# Antibody Fv variants against a bacterial DUF3892 domain-containing protein

Our target is a bacterial DUF3892 domain-containing protein: MAIRITCINKDNGFHENPNLAITHLGWIGEDGNTGKSTRLEIYNWIKNKKGEAYVADIYGNRAKVITAETYNGTQYLKTEADHSTKNNLLSLPECN

Our starting Fv, numbered sequentially along each chain, is: VH: EVTLKESGPALVKPTQTLTLTCTFSGFSIGTNEVDAGWIRQPPGKALEWLANIYYWGFFEYNPSLKNRLTISKDTSKNQVVLTMTNMDPVDTATYYCARPIDYVKAVWGQGTMVTVSS VL: DIQMTQSPSSLSASVGDRVTITCLASEDIKNKLAWYQQKPGKAPKLLIYAASTLQSGVPSRFSGSGSGTDYTLTISSLQPEDFATYYCQQYWYNTDTFGGGTKVEIK

Predicted complex (target, then binder):
């Protein structure tokens, strides 16, 4: 079961790693369910239940969303490094 | 202190739709972060997972049954509801609801036996 | 799909015996493995999660071990109340697959 991330919400804080600004992610599931969830809810699901999440552009190109931690242990999400920048989380619009 | 109880019909005819409810006692599923799941066990056979619903709104189904299953919450009745369409005699089983904690089925209901026969 | 192969399917043992039950996953399940005890006519009861963590209130004679694809439940000294069927379950993949069960009979 996979979700497509469609939007994000950011805080107004300064972050050297801009992915840390993401507080919430909006998503659409395969079975018609939708929602907006915290970064840590999505992180935990990917990390601990083999959750699958991705972003997609208007051309259908996908980038996998993966978990990561800073050296201080702060848990966050990013797109998998495939050297494409078109499908990263930070390019998504703000959730309403 | 937190308990779960399944309810629904004991007998269903082939092709009918089964609706099962899981009623939570001891706390409110509307004000707590509560996941729920459904599992069945045919007589004398192994346990089979059916569905999960997560407190953040995502739900998952057993892929072999996904076209027949719907899981939802009814917070006004403190219930989780499972609907299974097009019942068949092979679906005769005891149906359990469970509350996962960190994805592990830590609390189970007592189960309800559903017989499917013509 | 993840297949969970549990063995043996049944065993008989005496009170005081050490009993081991194995569970093999078809792929690495990242230690996301639970063990349940089920007595006739009753719901399963969680014994162990995360492969080796004992659930609160479960007697210390129960223990779990293993990693990757190979997991074991051990009862160090079998008691009369341990007559039951035991199930493993993986909860890493979205299928939440159960093993086929092991029936433990007390002589």
């Amino acid at each position: 079961m996979a979700i497509r991330i469609t939007c994000i919400n950011k805080d107004n804080g300064f972050h050297e790693n801009p992915n840390l600004a993401i507080t919430h992610l909006g998503w659409i599931g395969e079975d018609g369910n939708t929602g907006k969830s915290t970064r840590l809810e999505i992180y935990n699901w990917i990390k601990n239940k083999k959750g699958e999440a991705y972003v997609a552009d208007i051309y259908g190109n996908r980038a996998k969303v993966i978990t990561a931690e800073t050296y201080n242990g702060t848990q966050y999400l990013k797109t998998e490094a495939d050297h494409s920048t078109k499908n990263n989380l930070l390019s998504l619009p703000e959730c309403n | 202190e937190v308990t779960l109880k399944e309810s629904g019909p004991a007998l269903v005819k082939p092709t009918q739709t089964l609706t099962l409810t899981c009623t939570f006692s001891g706390f409110s599923i509307g004000t707590n972060e509560v996941d729920a799941g459904w599992i069945r066990q045919p007589p004398g056979k192994a346990l089979e997972w059916l569905a999960n619903i997560y407190y953040w709104g995502f739900f998952e189904y057993n892929p072999s049954l996904k076209n027949r299953l719907t899981i939802s919450k009814d917070t006004s009745k403190n219930q989780v509801v499972l609907t299974m369409t097009n019942m068949d005699p092979v679906d005769t089983a005891t149906y359990y609801c469970a509350r996962p904690i960190d994805y592990v089925k830590a609390v189970w209901g007592q189960g309800t036996m559903v017989t499917v026969s013509s | 799909d993840i297949q969970m192969t549990q063995s043996p399917s049944s065993l008989s043992a005496s009170v005081g015996d050490r009993v081991t039950i194995t569970c093999l996953a078809s792929e690495d399940i990242k230690n996301k493995l639970a063990w349940y005890q089920q007595k006739p006519g009753k719901a399963p009861k969680l014994l162990i999660y995360a492969a080796s963590t004992l659930q609160s209130g479960v007697p210390s004679r129960f223990s779990g071990s293993g990693s990757g694809t190979d997991y074991t439940l051990t009862i160090s000294s079998l008691q009369p109340e341990d007559f039951a069927t035991y199930y493993c379950q993986q909860y890493w993949y979205n299928t939440d697959t159960f093993g086929g069960g092991t029936k433990v009979e007390i002589k």

Every structure and every gain or loss here is computed, not measured.

## Step 1: heavy Y55R, light Y91I and N94M

These edits are predicted to be strongly deleterious, so the start remains our template, the design we build on. Heavy Tyr55 hydrogen-bonds to and rests against Glu41 on the target's helix, while both light residues only graze the target. Losing heavy Tyr55 is the likeliest cost, but the variant cannot be placed reliably enough to tell.

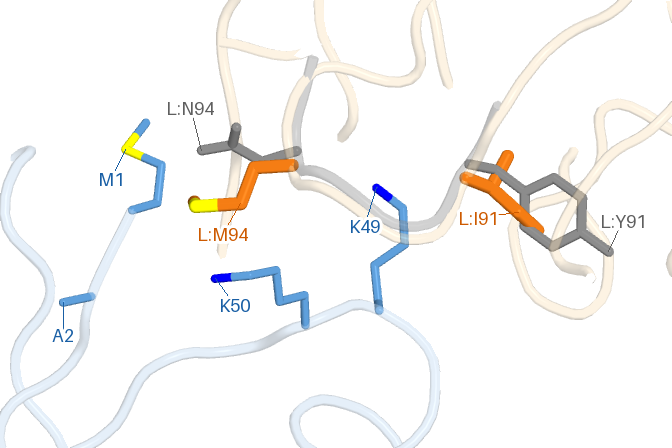
Light N94M and Y91I overlaid on the template's pose near target Met1, Lys49 and Lys50, with old side chains gray, new ones orange and target residues blue. Dashes in these pictures mark polar contacts in a single prediction; a bond that most other predictions lack is treated as absent in the text.

## Step 2: heavy E60M and Y103L, light W92E

This trio underperforms badly in silico. In the template, heavy Tyr103 hydrogen-bonds to target Asn44 and, with light Trp92, covers target Asn48 and Lys49. Leucine cannot make that bond, and glutamate, though suited to lysines in charge, probably offers too little surface.

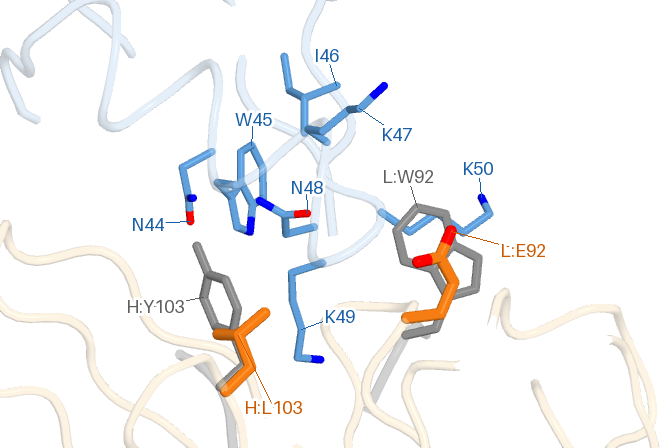
Light W92E and heavy Y103L overlaid on the template's pose near target Asn44, Asn48 and Lys49.

## Step 3: heavy F59K, light W92Y and Y93S

Together these are expected to hurt severely. Heavy Phe59 lies against target Asp31 and Asn33, while both light rings meet target Lys50. With no dependable model of the variant, we cannot say which patch suffers.

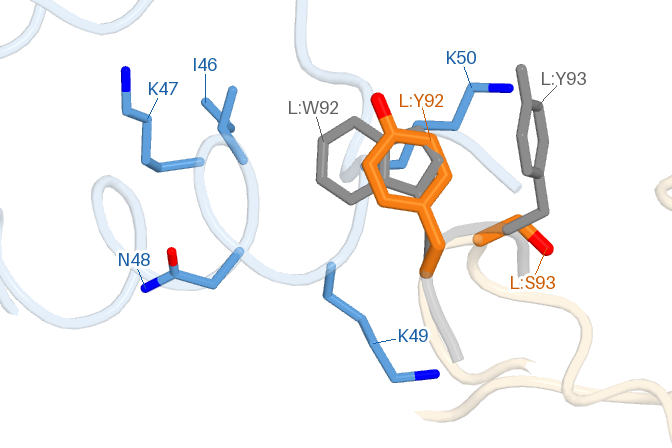
Light W92Y and Y93S beside target Lys47 through Lys50.

## Step 4: heavy W56H, F58L and F59K

The combination is predicted to be very harmful. Heavy Trp56 and Phe58 share a hydrophobic patch around target Trp27 and Trp45. Shrinking both at once may leave it poorly covered.

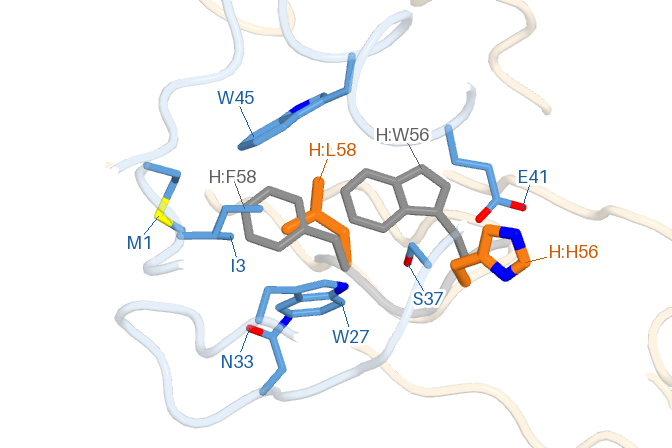
Heavy F58L and W56H overlaid on the template's pose near target Trp27 and Trp45.

## Step 5: light W92Y and Y93S

This pair underperforms sharply in silico, so the drop in step 3 does not require heavy F59K. Light Trp92 spans target Lys47 through Lys50, and tyrosine may be too small for that job. Light Tyr93 bonds to target Lys49 through its backbone, which serine could also do.

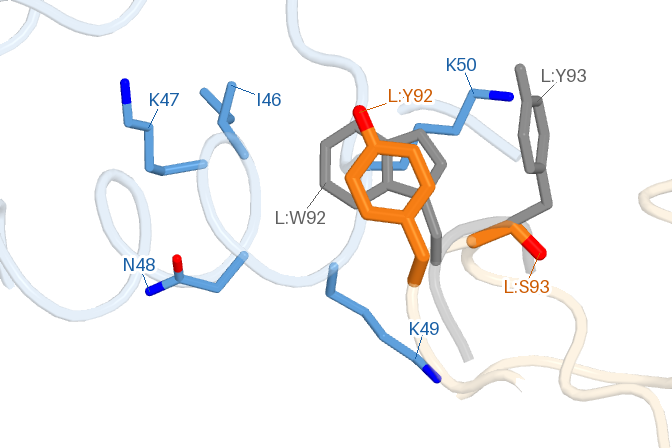
Light W92Y and Y93S near target Asn48, Lys49 and Lys50.

## Step 6: heavy F58L and F59K, light N94Q

This set is predicted to be beneficial and becomes the template. Heavy Leu58 keeps target Trp27 and Trp45 but releases Met1 and Ile3, and heavy Lys59 only brushes the target. Light Gln94, longer than asparagine, now rests on target Met1 and hydrogen-bonds to its backbone. Heavy Glu60 also gains a hydrogen bond to target Trp45.

These bonds may outweigh the lost packing. Notice that both heavy edits appear in step 4, which casts suspicion on heavy W56H there.

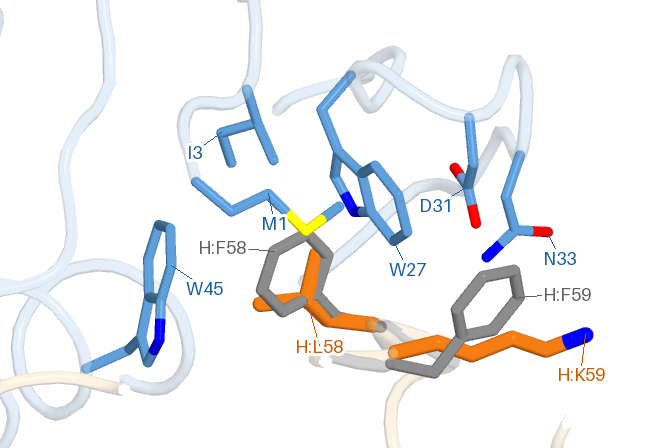
Heavy F58L and F59K near target Trp27, Asp31, Asn33 and Trp45.

## Step 7: heavy Y103N, light W92Q

The predicted effect is strongly deleterious. Heavy Tyr103 hydrogen-bonds to target Asn44 and the Trp45 backbone, and light Trp92 lies along target Asn48 and Lys50. Small amides can hydrogen-bond too, but probably lack the reach and breadth of these rings.

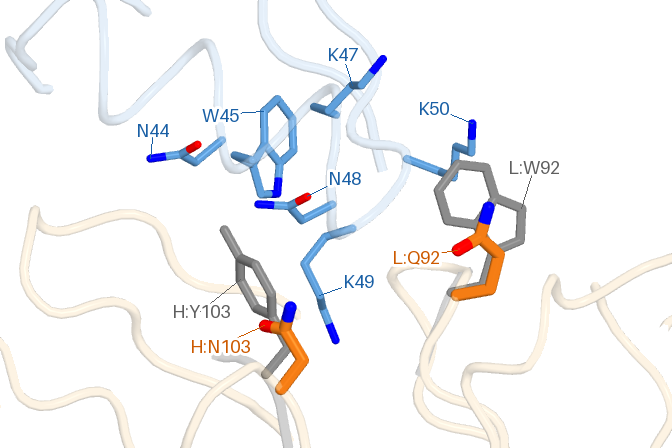
Heavy Y103N and light W92Q near target Asn44, Asn48 and Lys50.

## Step 8: heavy Y55F, E60N and Y103R

We expect these to hurt greatly. They remove heavy Tyr55's hydroxyl near target Glu41, heavy Glu60's salt bridge to target Lys49, and heavy Tyr103's ring. Any of these losses could explain why the variant has no trustworthy placement.

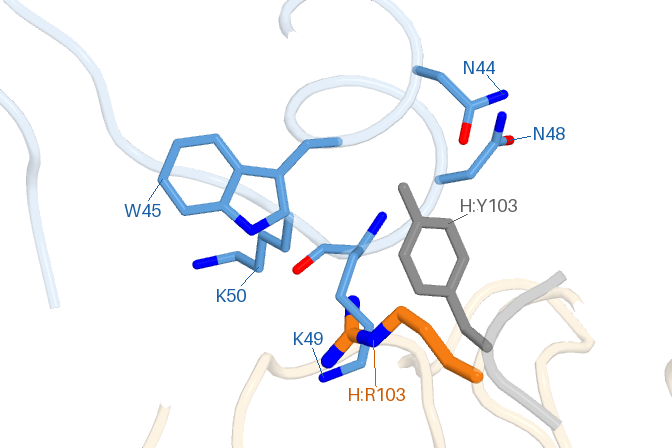
Heavy Y103R overlaid on the template's pose near target Asn44, Asn48 and Lys49.

## Step 9: heavy W56K and G57M

This variant underperforms by a wide margin in silico. Lysine is a narrow, charged substitute for heavy Trp56 against target Trp27 and Trp45. Methionine might also disturb heavy Gly57's backbone hydrogen bond to target Asn33.

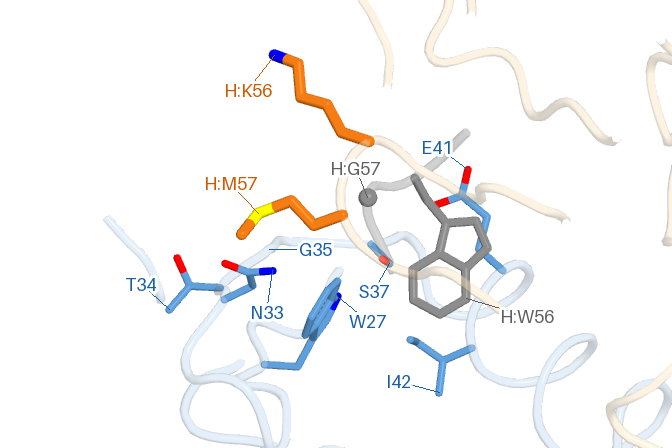
Heavy G57M and W56K near target Trp27, Asn33 and Glu41.

## Step 10: heavy W56K, light K32Q and W92T

These edits are predicted to be highly harmful. Heavy Trp56 and light Trp92 both go, as does light Lys32, which leans on target Asn48. Stripping large rings from separate patches plausibly costs too much packing.

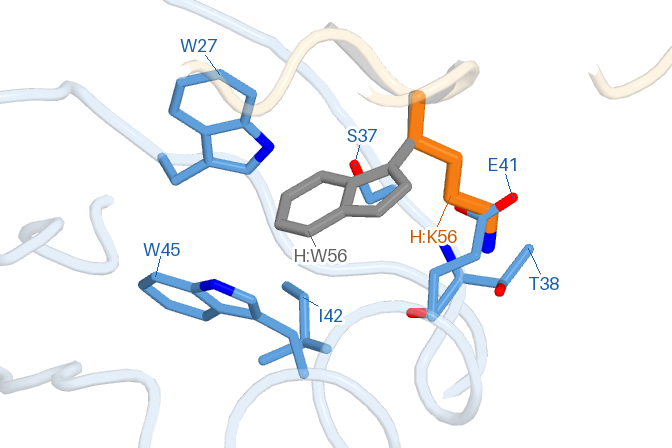
Heavy W56K overlaid on the template's pose near target Trp27, Glu41 and Trp45.

## Step 11: heavy E33K and P100L, light Y93S

This variant outperforms the template in silico and replaces it. Heavy Glu33 sits near target Glu41, so lysine probably relieves repulsion, although neither it nor heavy Leu100 makes a lasting contact. Light Ser93 trades packing against target Lys50 for a backbone hydrogen bond to target Lys49, and light Glu27 gains a salt bridge to that same Lys50.

No single edit earns the credit. Still, serine's acceptance here points toward light W92Y as the trouble in step 5, albeit on another template.

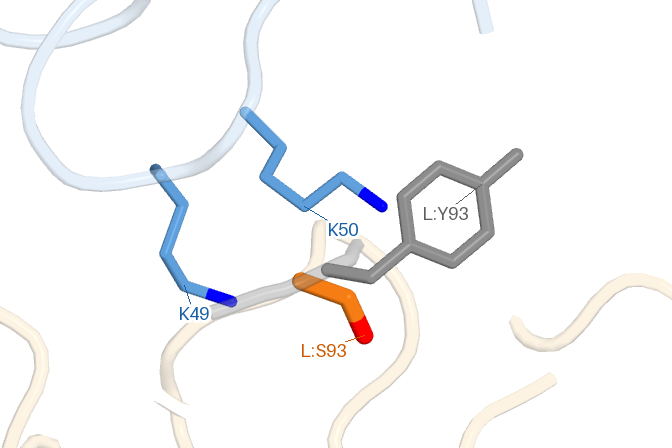
Light Y93S beside target Lys49 and Lys50.

## Step 12: heavy W56S, light S93Y

The pair is expected to hurt badly. Earlier templates accommodate light Tyr93, so the stronger suspect is heavy Ser56, too small to cover target Trp27, Ser37, Glu41 and Trp45 as tryptophan does.

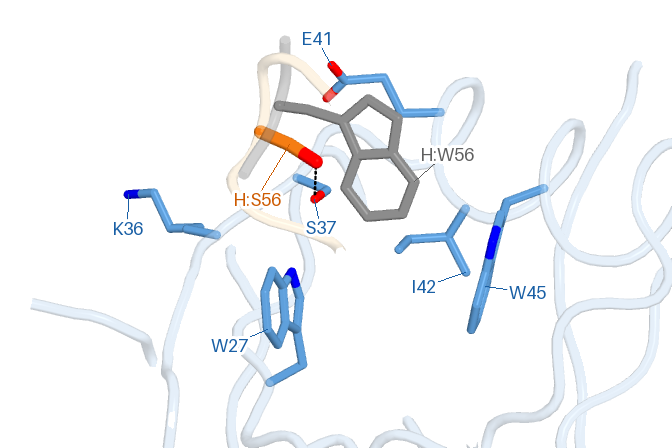
Heavy W56S near target Trp27, Ser37, Glu41 and Trp45.

## Step 13: heavy Y55K and L58E, light Q94H

This set is predicted to be severely deleterious. Heavy Glu58 would bring charge against the target's tryptophans, and histidine may miss light Gln94's bonds to the backbone of target Met1 and Lys50. As in step 1, a positive charge at heavy 55, facing target Glu41, does not rescue the combination.

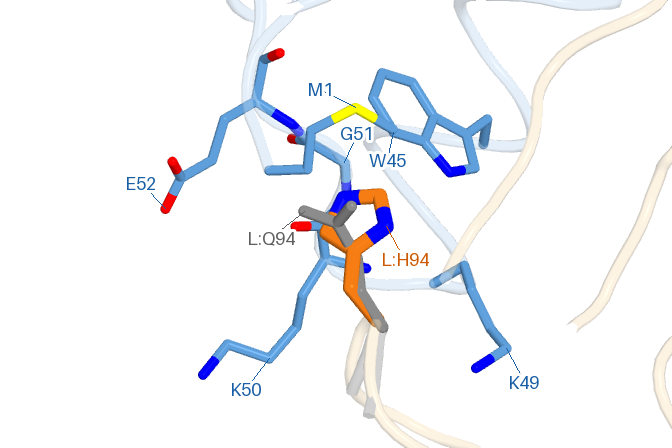
Light Q94H overlaid on the template's pose near target Met1, Trp45 and Lys50.

## Step 14: heavy Y54D, L58F and Y103R

In silico, this trio greatly underperforms. Heavy Phe58 fits the starting design, so look to the others. Aspartate puts charge where heavy Tyr54 skims target Trp45, and arginine replaces heavy Tyr103 beside target Lys49, which may repel it.

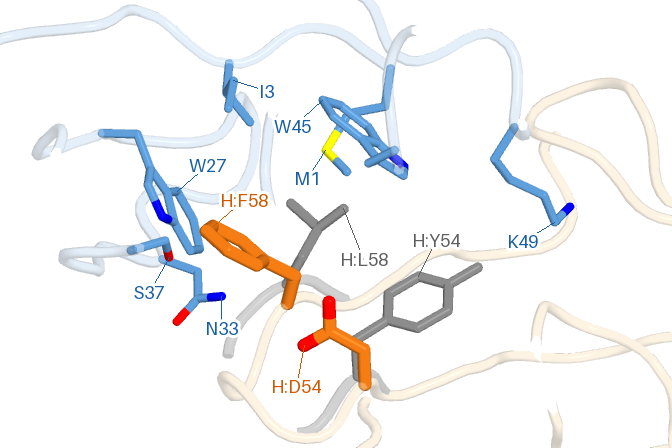
Heavy L58F and Y54D overlaid on the template's pose near target Trp27, Trp45 and Lys49.

## Step 15: heavy W56E, light W92R

These are predicted to be very harmful. Each swaps a tryptophan for a charge matching its target neighbour: heavy Glu56 near target Glu41, light Arg92 near target Lys50. Repulsion may compound the lost packing.

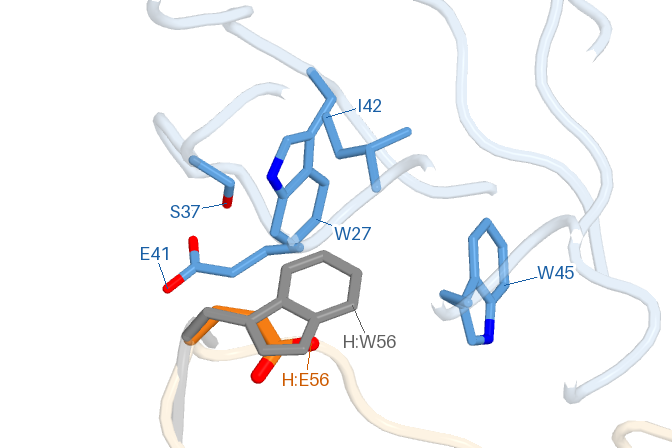
Heavy W56E overlaid on the template's pose near target Trp27, Glu41 and Trp45.

## Step 16: heavy Y103S, light W92Q and D96Y

This combination is expected to hurt severely. It removes the rings around target Asn48 and light Asp96's salt bridge to target Lys49, probably leaving little to hold the end of the helix.

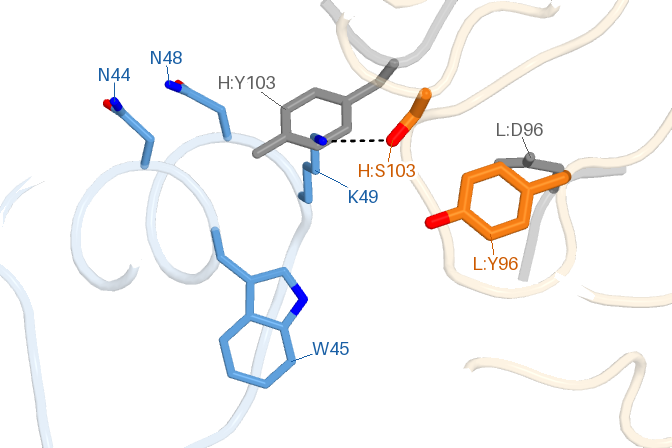
Heavy Y103S and light D96Y near target Asn44, Asn48 and Lys49.

## Step 17: heavy G57N and K105I

The pair is predicted to be helpful, and we keep both. Heavy Asn57 retains glycine's backbone bond to target Asn33, and its amide adds hydrogen bonds to that residue and the target's Thr34 backbone. Light Tyr91 also gains a backbone bond to target Lys49. Heavy 105 makes no persistent contact before or after, so asparagine offers the more visible explanation, though it is never tested alone.

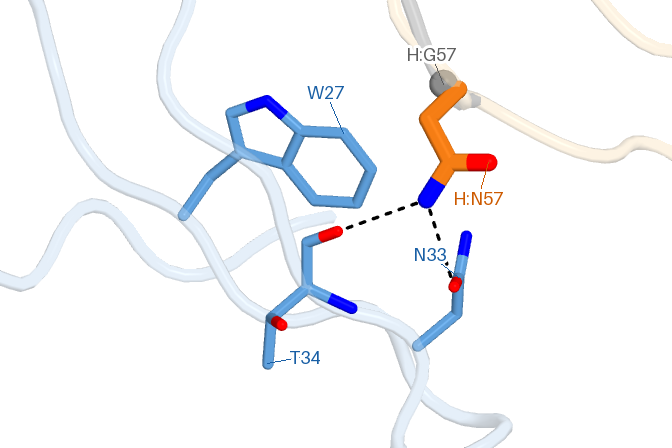
Heavy G57N near target Trp27, Asn33 and Thr34.

## What the predictions favor

Our best design carries heavy E33K, G57N, F58L, F59K, P100L and K105I with light Y93S and N94Q, and far outperforms the start in silico: VH: EVTLKESGPALVKPTQTLTLTCTFSGFSIGTNKVDAGWIRQPPGKALEWLANIYYWNLKEYNPSLKNRLTISKDTSKNQVVLTMTNMDPVDTATYYCARLIDYVIAVWGQGTMVTVSS VL: DIQMTQSPSSLSASVGDRVTITCLASEDIKNKLAWYQQKPGKAPKLLIYAASTLQSGVPSRFSGSGSGTDYTLTISSLQPEDFATYYCQQYWSQTDTFGGGTKVEIK

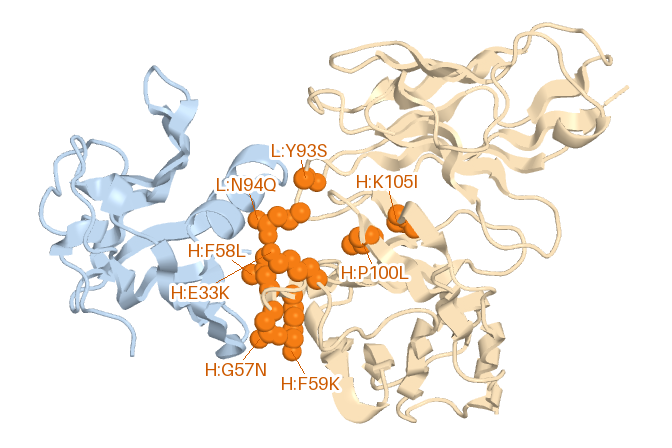
The final complex, with the target pale blue, the binder pale orange and side chains that differ from the start as orange spheres.

So what does this target want? On its hydrophobic patch around Trp27 and Trp45, the predictions favor tryptophan at heavy 56 and a nonpolar partner such as leucine at heavy 58. Along its helix, they favor tyrosines at heavy 55 and 103, which both pack and hydrogen-bond, and tryptophan at light 92 where the helix ends.

Around those rings, they favor amides at heavy 57 and light 94 that reach the target's backbone, and acids at light 96 and 27 facing target Lys49 and Lys50. Light 93 can be small, since it bonds through its backbone.

Because the edits come in groups, each preference is an inference. With that caution, the predictions argue against shrinking or charging the key aromatics, putting charge on the hydrophobic patch, and setting like charges beside target Glu41, Lys49 or Lys50.